User: Which surface of this target, a DUF4232 domain-containing protein from Longispora, does the 63-residue minibinder cover?

Target: MLVGAFYACSDPSSPKKTGAVKTTASTPDAVPSTASPSAPAPSGTPSPVPGQGAVTPCTDDEISVTVRTDRDPVPSAAFLRIFIKIKNTSARTCSRDLGADAQEAQIKQGEKRIWSSDDCNALHGTNVVSLAPNTDGQEFFTDWNTTSSSPSTCKEGRALVEQGSYQVFGRLGTKMSAPANFRVS

Starting binder: DNRFLAYYPELGQGMAGPYRIEGDKIIFFINDNLSIEVDLEEFLSAPDSVEKEGYIFLKEYLQ

Reply: It covers a strand running from Gln138 to Phe141 of the target, the neighbouring Phe83 and nearby loops. The binder's second strand pairs with that strand through backbone hydrogen bonds, from Gly14 to Phe141 and from Ala16 to Glu139. All structures and outcomes here are a model's predictions, plausible but untested by experiment.

User: What does M15N do in the binder's second strand?

Reply: The modelled interface deteriorates sharply. Met15 lies against the target's Phe140, whereas the Asn15 variant cannot be placed reliably, leaving the cause unclear. The starting design stays the running best.

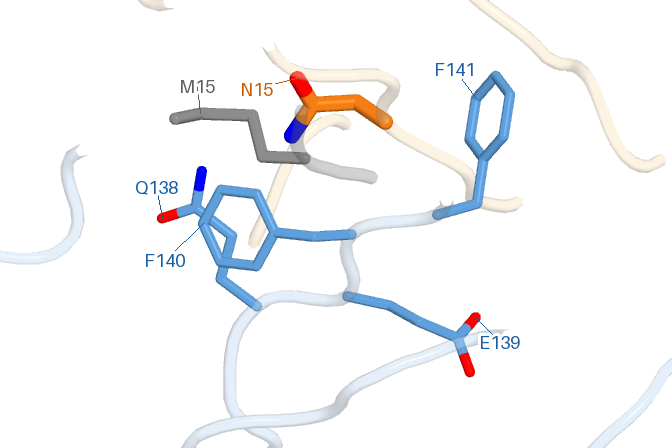
M15N near target Gln138 to Phe141, with the old side chain gray, the new one orange and target residues blue. Here and below, any dashes link polar atoms that lie close in one sampled model; some don't hold up in repeat predictions, and the text doesn't count them.

User: And the loop substitution P9H?

Reply: Predicted affinity increases, making this the running best. Neither residue holds a lasting target contact. The binder moves, and its Leu11 and Asn31 leave the target's Asn127 and Gln138. The contacts don't explain the gain, though replacing proline may relax the loop.

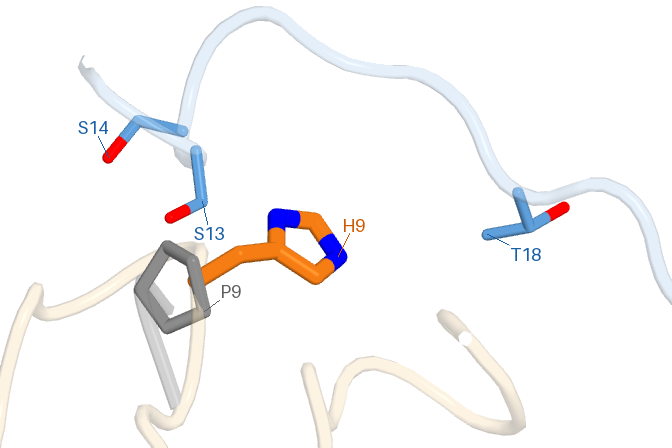
P9H with target Ser13, Ser14 and Thr18.

User: What about M15N with His9 in place?

Reply: Here the modelled interface improves, and Asn15 is carried forward. The binder sits differently, and asparagine keeps methionine's contact with the target's Phe140 while its amide adds a hydrogen bond to Gln138. That bond may help, but the substitution's value evidently depends on the surrounding sequence.

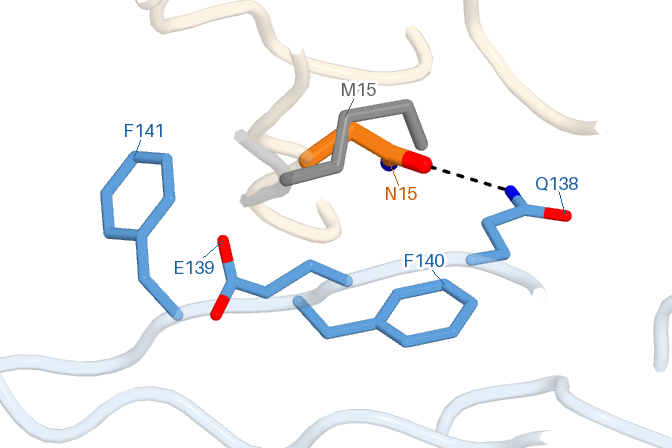
M15N beside target Gln138 and Phe140.

User: How does E60V/L62W fare near the binder's C-terminus?

Reply: The pair is predicted to destabilize the complex greatly. Glu60 rests against the target's Val3 and Tyr7, while Val60 has no stable partner, nor does either residue at 62. The binder moves, and its Asp32 loses a hydrogen bond to the target's Gly137 backbone. The two substitutions' effects can't be separated here.

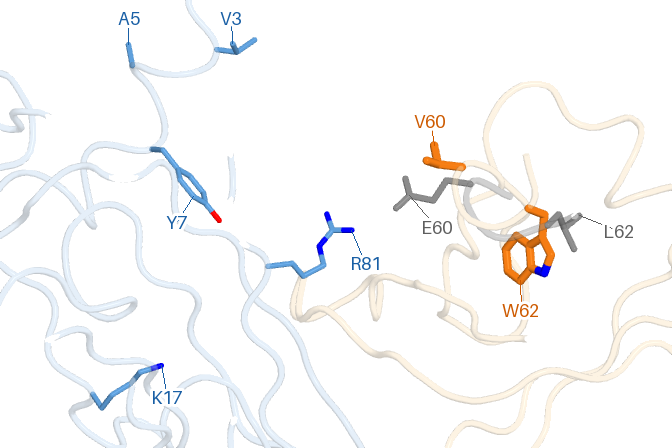
E60V/L62W with target Val3, Tyr7 and Arg81.

User: And D1N, at the other end?

Reply: Predicted affinity is essentially unchanged, so Asp1 stays. The binder shifts, but neither residue engages the target consistently, which may be why the charge matters little.

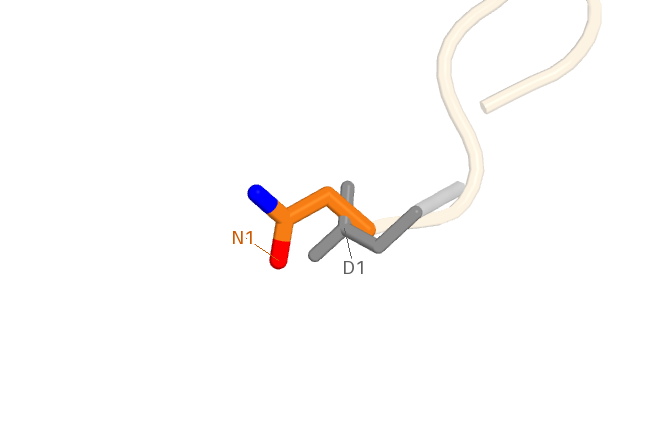
D1N, with no target residue close enough to draw.

User: What happens with Y61F?

Reply: The modelled interface holds about level, and the running best stands. This loop tyrosine only grazes the target's Tyr7 and Arg81, and phenylalanine finds no regular partner. The binder's Ile30 slips off the target's Gln138 at no apparent cost.

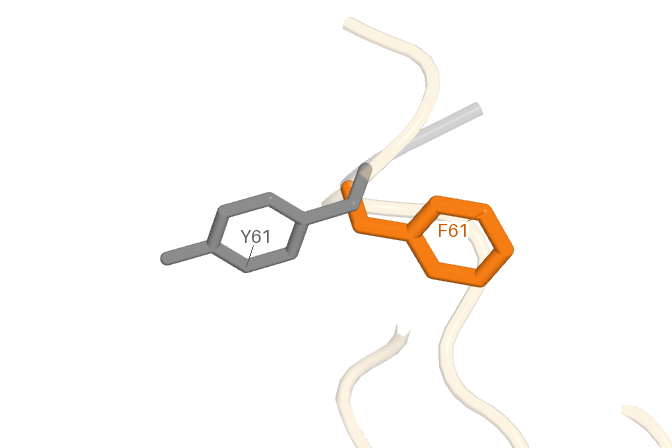
Y61F, with no target residue within drawing range.

User: What about D1H/R3D?

Reply: Predicted affinity decreases steeply, and no dependable binding arrangement emerges. Asp1 has no fixed partner, but Arg3, in the first strand, forms a salt bridge with the target's Glu139 despite lying near Arg68. Aspartate could repel Glu139, although His1 may also contribute.

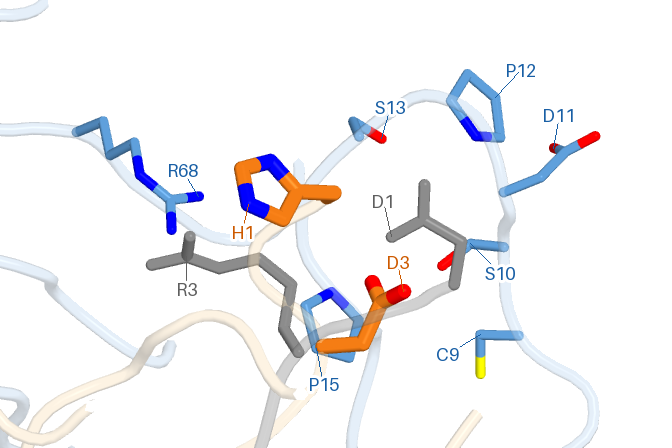
D1H/R3D with target Arg68 and the stretch around Asp11.

User: What does Y61E do?

Reply: It is predicted to stabilize the complex and joins the running best. With a shift of the binder, tyrosine's glancing contacts give way to a salt bridge with the target's Arg81. Since phenylalanine makes little difference here, the negative charge is probably what helps.

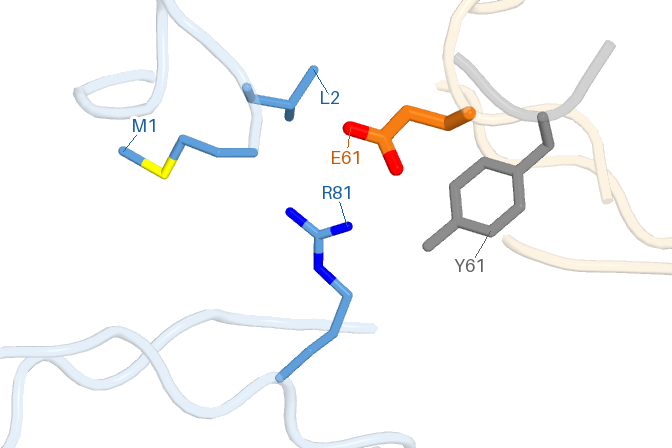
Y61E with target Met1, Leu2 and Arg81.

User: And Q13M, in the second strand?

Reply: The modelled interface deteriorates severely, with no trustworthy placement of the binder. Gln13 hydrogen-bonds to the backbone of the target's Leu98 and nestles against Gly99, Ala100 and Phe140. Methionine is similar in size but lacks the amide, so that bond probably matters.

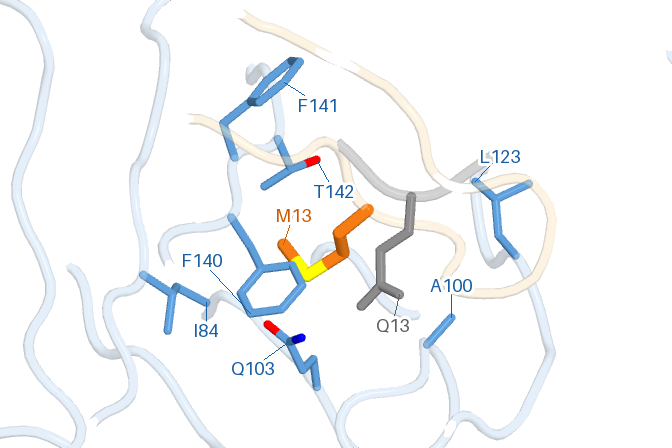
Q13M among target Ala100, Gln103 and Phe140.

User: How does G14I/G54V turn out?

Reply: Predicted affinity decreases drastically, and the model cannot settle on a complex. Gly14 pairs with the backbone of the target's Phe141, while Gly54 sits in a loop without lasting target contact. Branched side chains could crowd the pairing or strain that loop, and either might be responsible.

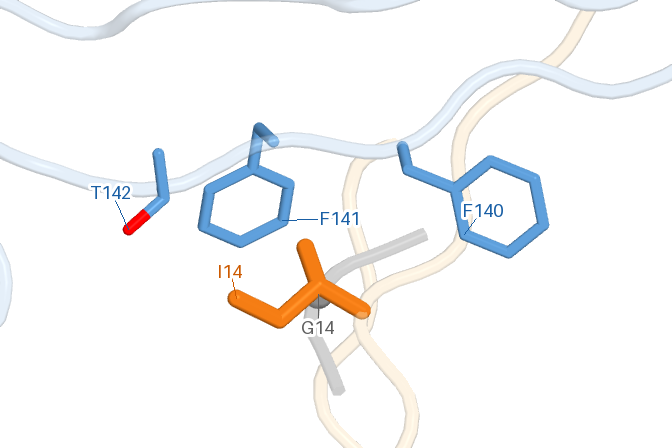
G14I beside target Phe140, Phe141 and Thr142.

User: What about L11E/E61M?

Reply: Together they are predicted to destabilize the complex. The binder's loop residue Leu11 leans on the target's Gly125, whereas Glu11 only brushes Leu123. Met61 loses the salt bridge to the target's Arg81, which Glu60 takes over as the binder moves. Its Tyr8 and Ile30 also leave the target's Asn127 and Gln138. Either substitution could account for the decline.

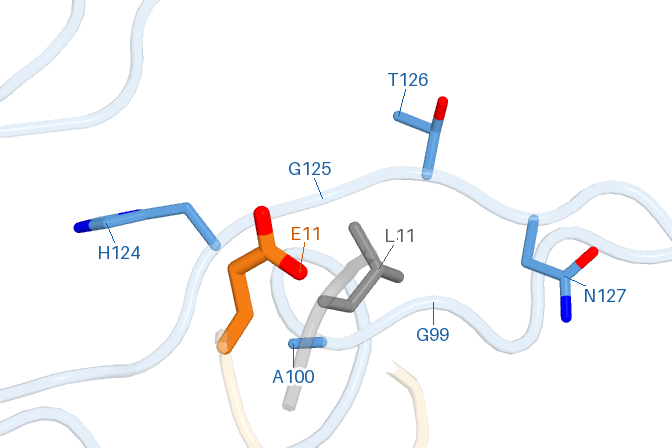
L11E near target Gly99, Gly125 and Asn127.

User: And G14L alone?

Reply: The modelled interface deteriorates dramatically, and the binder's position becomes uncertain. With Gly54 untouched, this suggests that a bulky side chain at 14 is enough to disrupt backbone pairing with the target's Phe141.

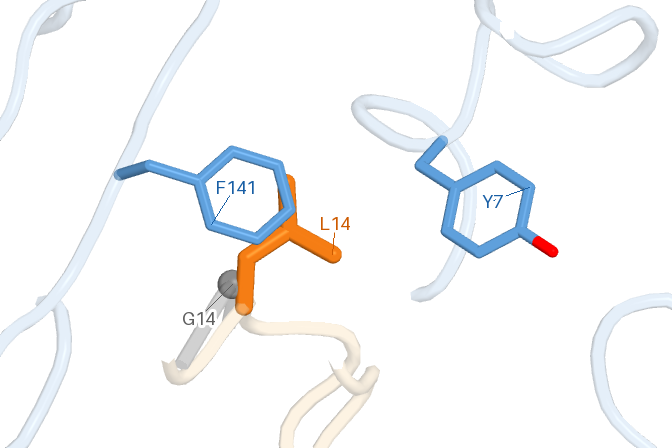
G14L with target Tyr7 and Phe141.

User: What does E10K/D32H do to those two binder loops?

Reply: Predicted affinity increases, and both enter the running best. Neither residue at 10 holds on to the target. Asp32 hydrogen-bonds to the target's Thr135 and Asp136 backbone, whereas His32 gives up those bonds and lies against Ala132 and Thr135. The binder shifts, taking its Gln13 off the target's Ala100. The ring's fit or the pair's more positive charge might help, but neither substitution is tested alone.

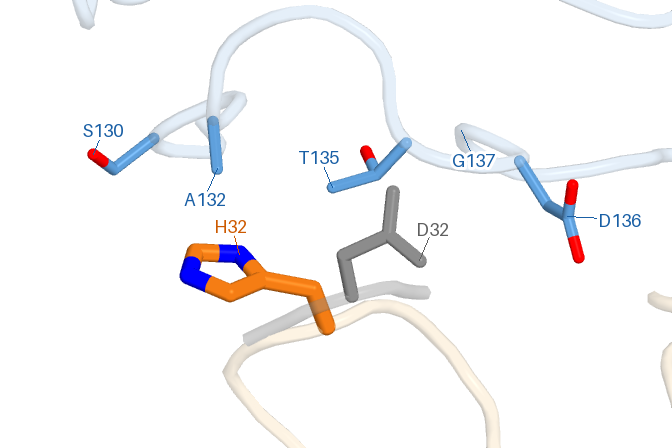
D32H with target Ala132, Thr135 and Asp136.

User: And L5Y, in the first strand?

Reply: It is predicted to destabilize the complex severely, leaving no credible bound arrangement. Leu5 fits against the target's Arg81, Phe83 and Phe141. Tyrosine may be too large, or too polar at its tip, for this mostly hydrophobic patch.

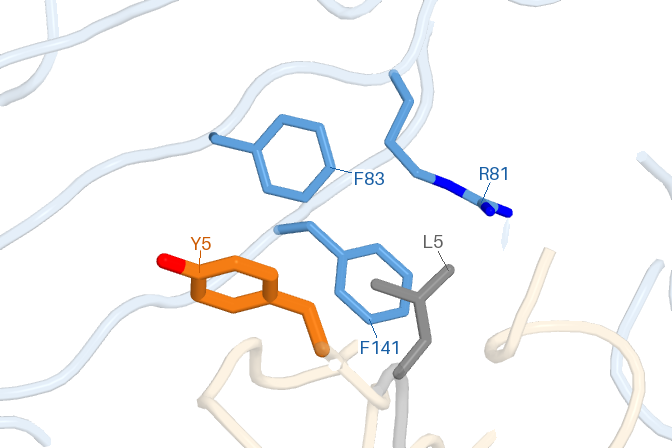
L5Y against target Arg81, Phe83 and Phe141.

User: How does L11H compare?

Reply: Predicted affinity decreases. Leu11 touches the target's Gly99 and Gly125, but histidine keeps only Gly125, although the binder's Gln13 regains the target's Ala100 as the chain shifts. Together with the Glu11 variant, this hints that a nonpolar side chain suits these glycines better.

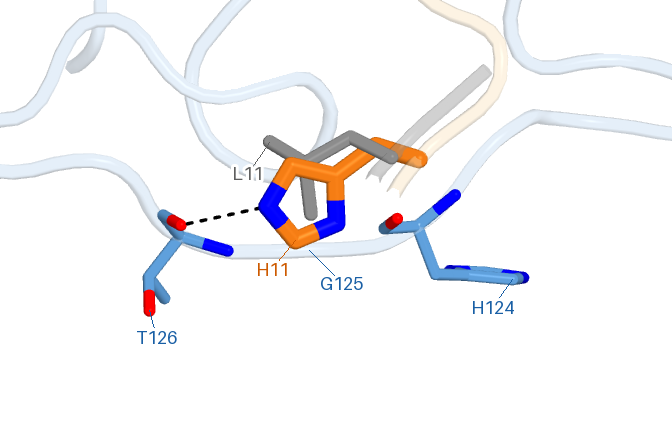
L11H beside target His124, Gly125 and Thr126.

User: What about E60V by itself?

Reply: The modelled interface deteriorates heavily, and the binder has no convincing placement. Glu60 makes no persistent target contact in the running best, so contacts don't explain this. Both variants with Val60 fare poorly, perhaps through an effect on the binder's own loop.

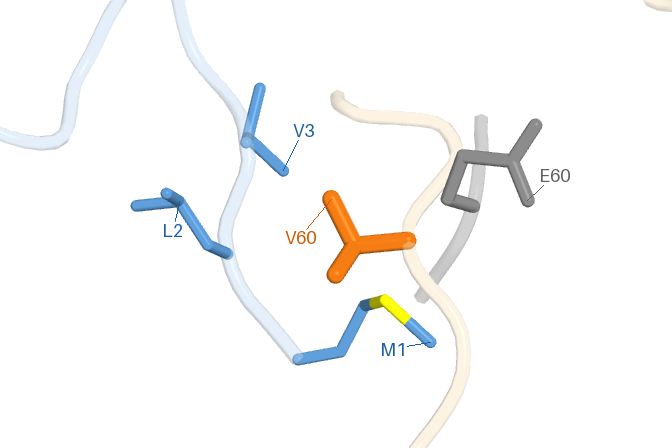
E60V with target Met1, Leu2 and Val3.

User: And I56R, in the sixth strand?

Reply: Predicted affinity stays about the same, so Ile56 remains. Neither side chain keeps a target contact, and a shift that returns the binder's Gln13 to the target's Ala100 brings no clear benefit.

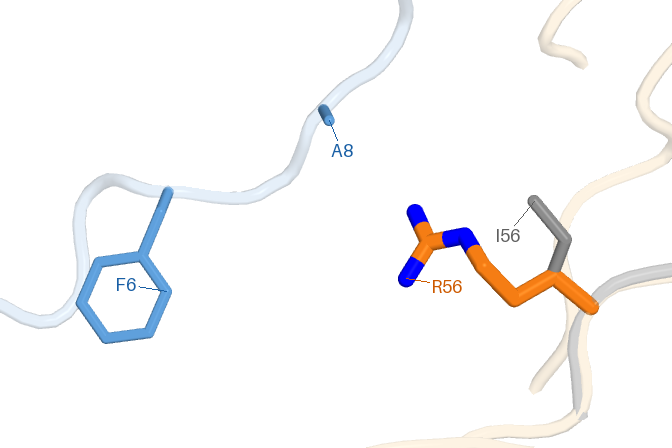
I56R with target Phe6 and Ala8.

User: Which design is best overall, and what does this target want?

Reply: The best carries P9H/E10K/M15N/D32H/Y61E. Its modelled interface improves greatly over the start and is predicted with confidence.

Final binder: DNRFLAYYHKLGQGNAGPYRIEGDKIIFFINHNLSIEVDLEEFLSAPDSVEKEGYIFLKEELQ

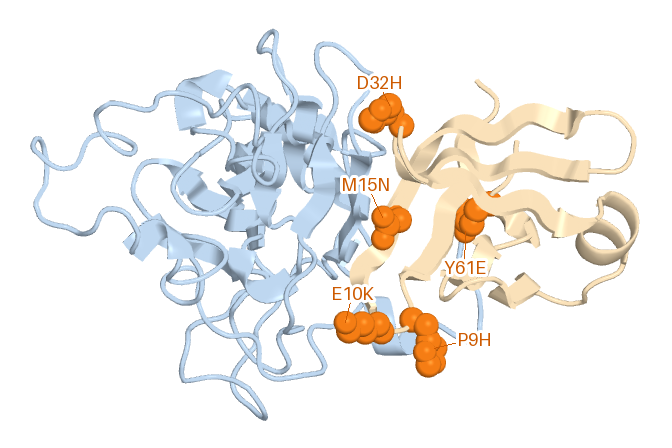
The final complex, with the target pale blue, the binder pale orange and the changed side chains as orange spheres.

The predictions favor a binder strand paired with the target's Glu139 and Phe141, through Ala16 and a glycine at 14. Flanking that glycine, they favor amides: Gln13 for the target's Leu98 backbone and, with His9 present, Asn15 for Gln138. Both also lie against the target's Phe140.

Nonpolar contact comes from the binder's Leu5, on the target's Phe83 and Phe141, and Leu11, on Gly99 and Gly125. Complementary charges pair the binder's Arg3 with Glu139 and its Glu61 with Arg81. His32, favored together with Lys10, covers the target's Ala132 and Thr135.

The predictions argue against bulk at binder position 14, tyrosine at 5, losing the amide at 13 and valine at 60, and more tentatively against polar residues at 11 or an acid at 3.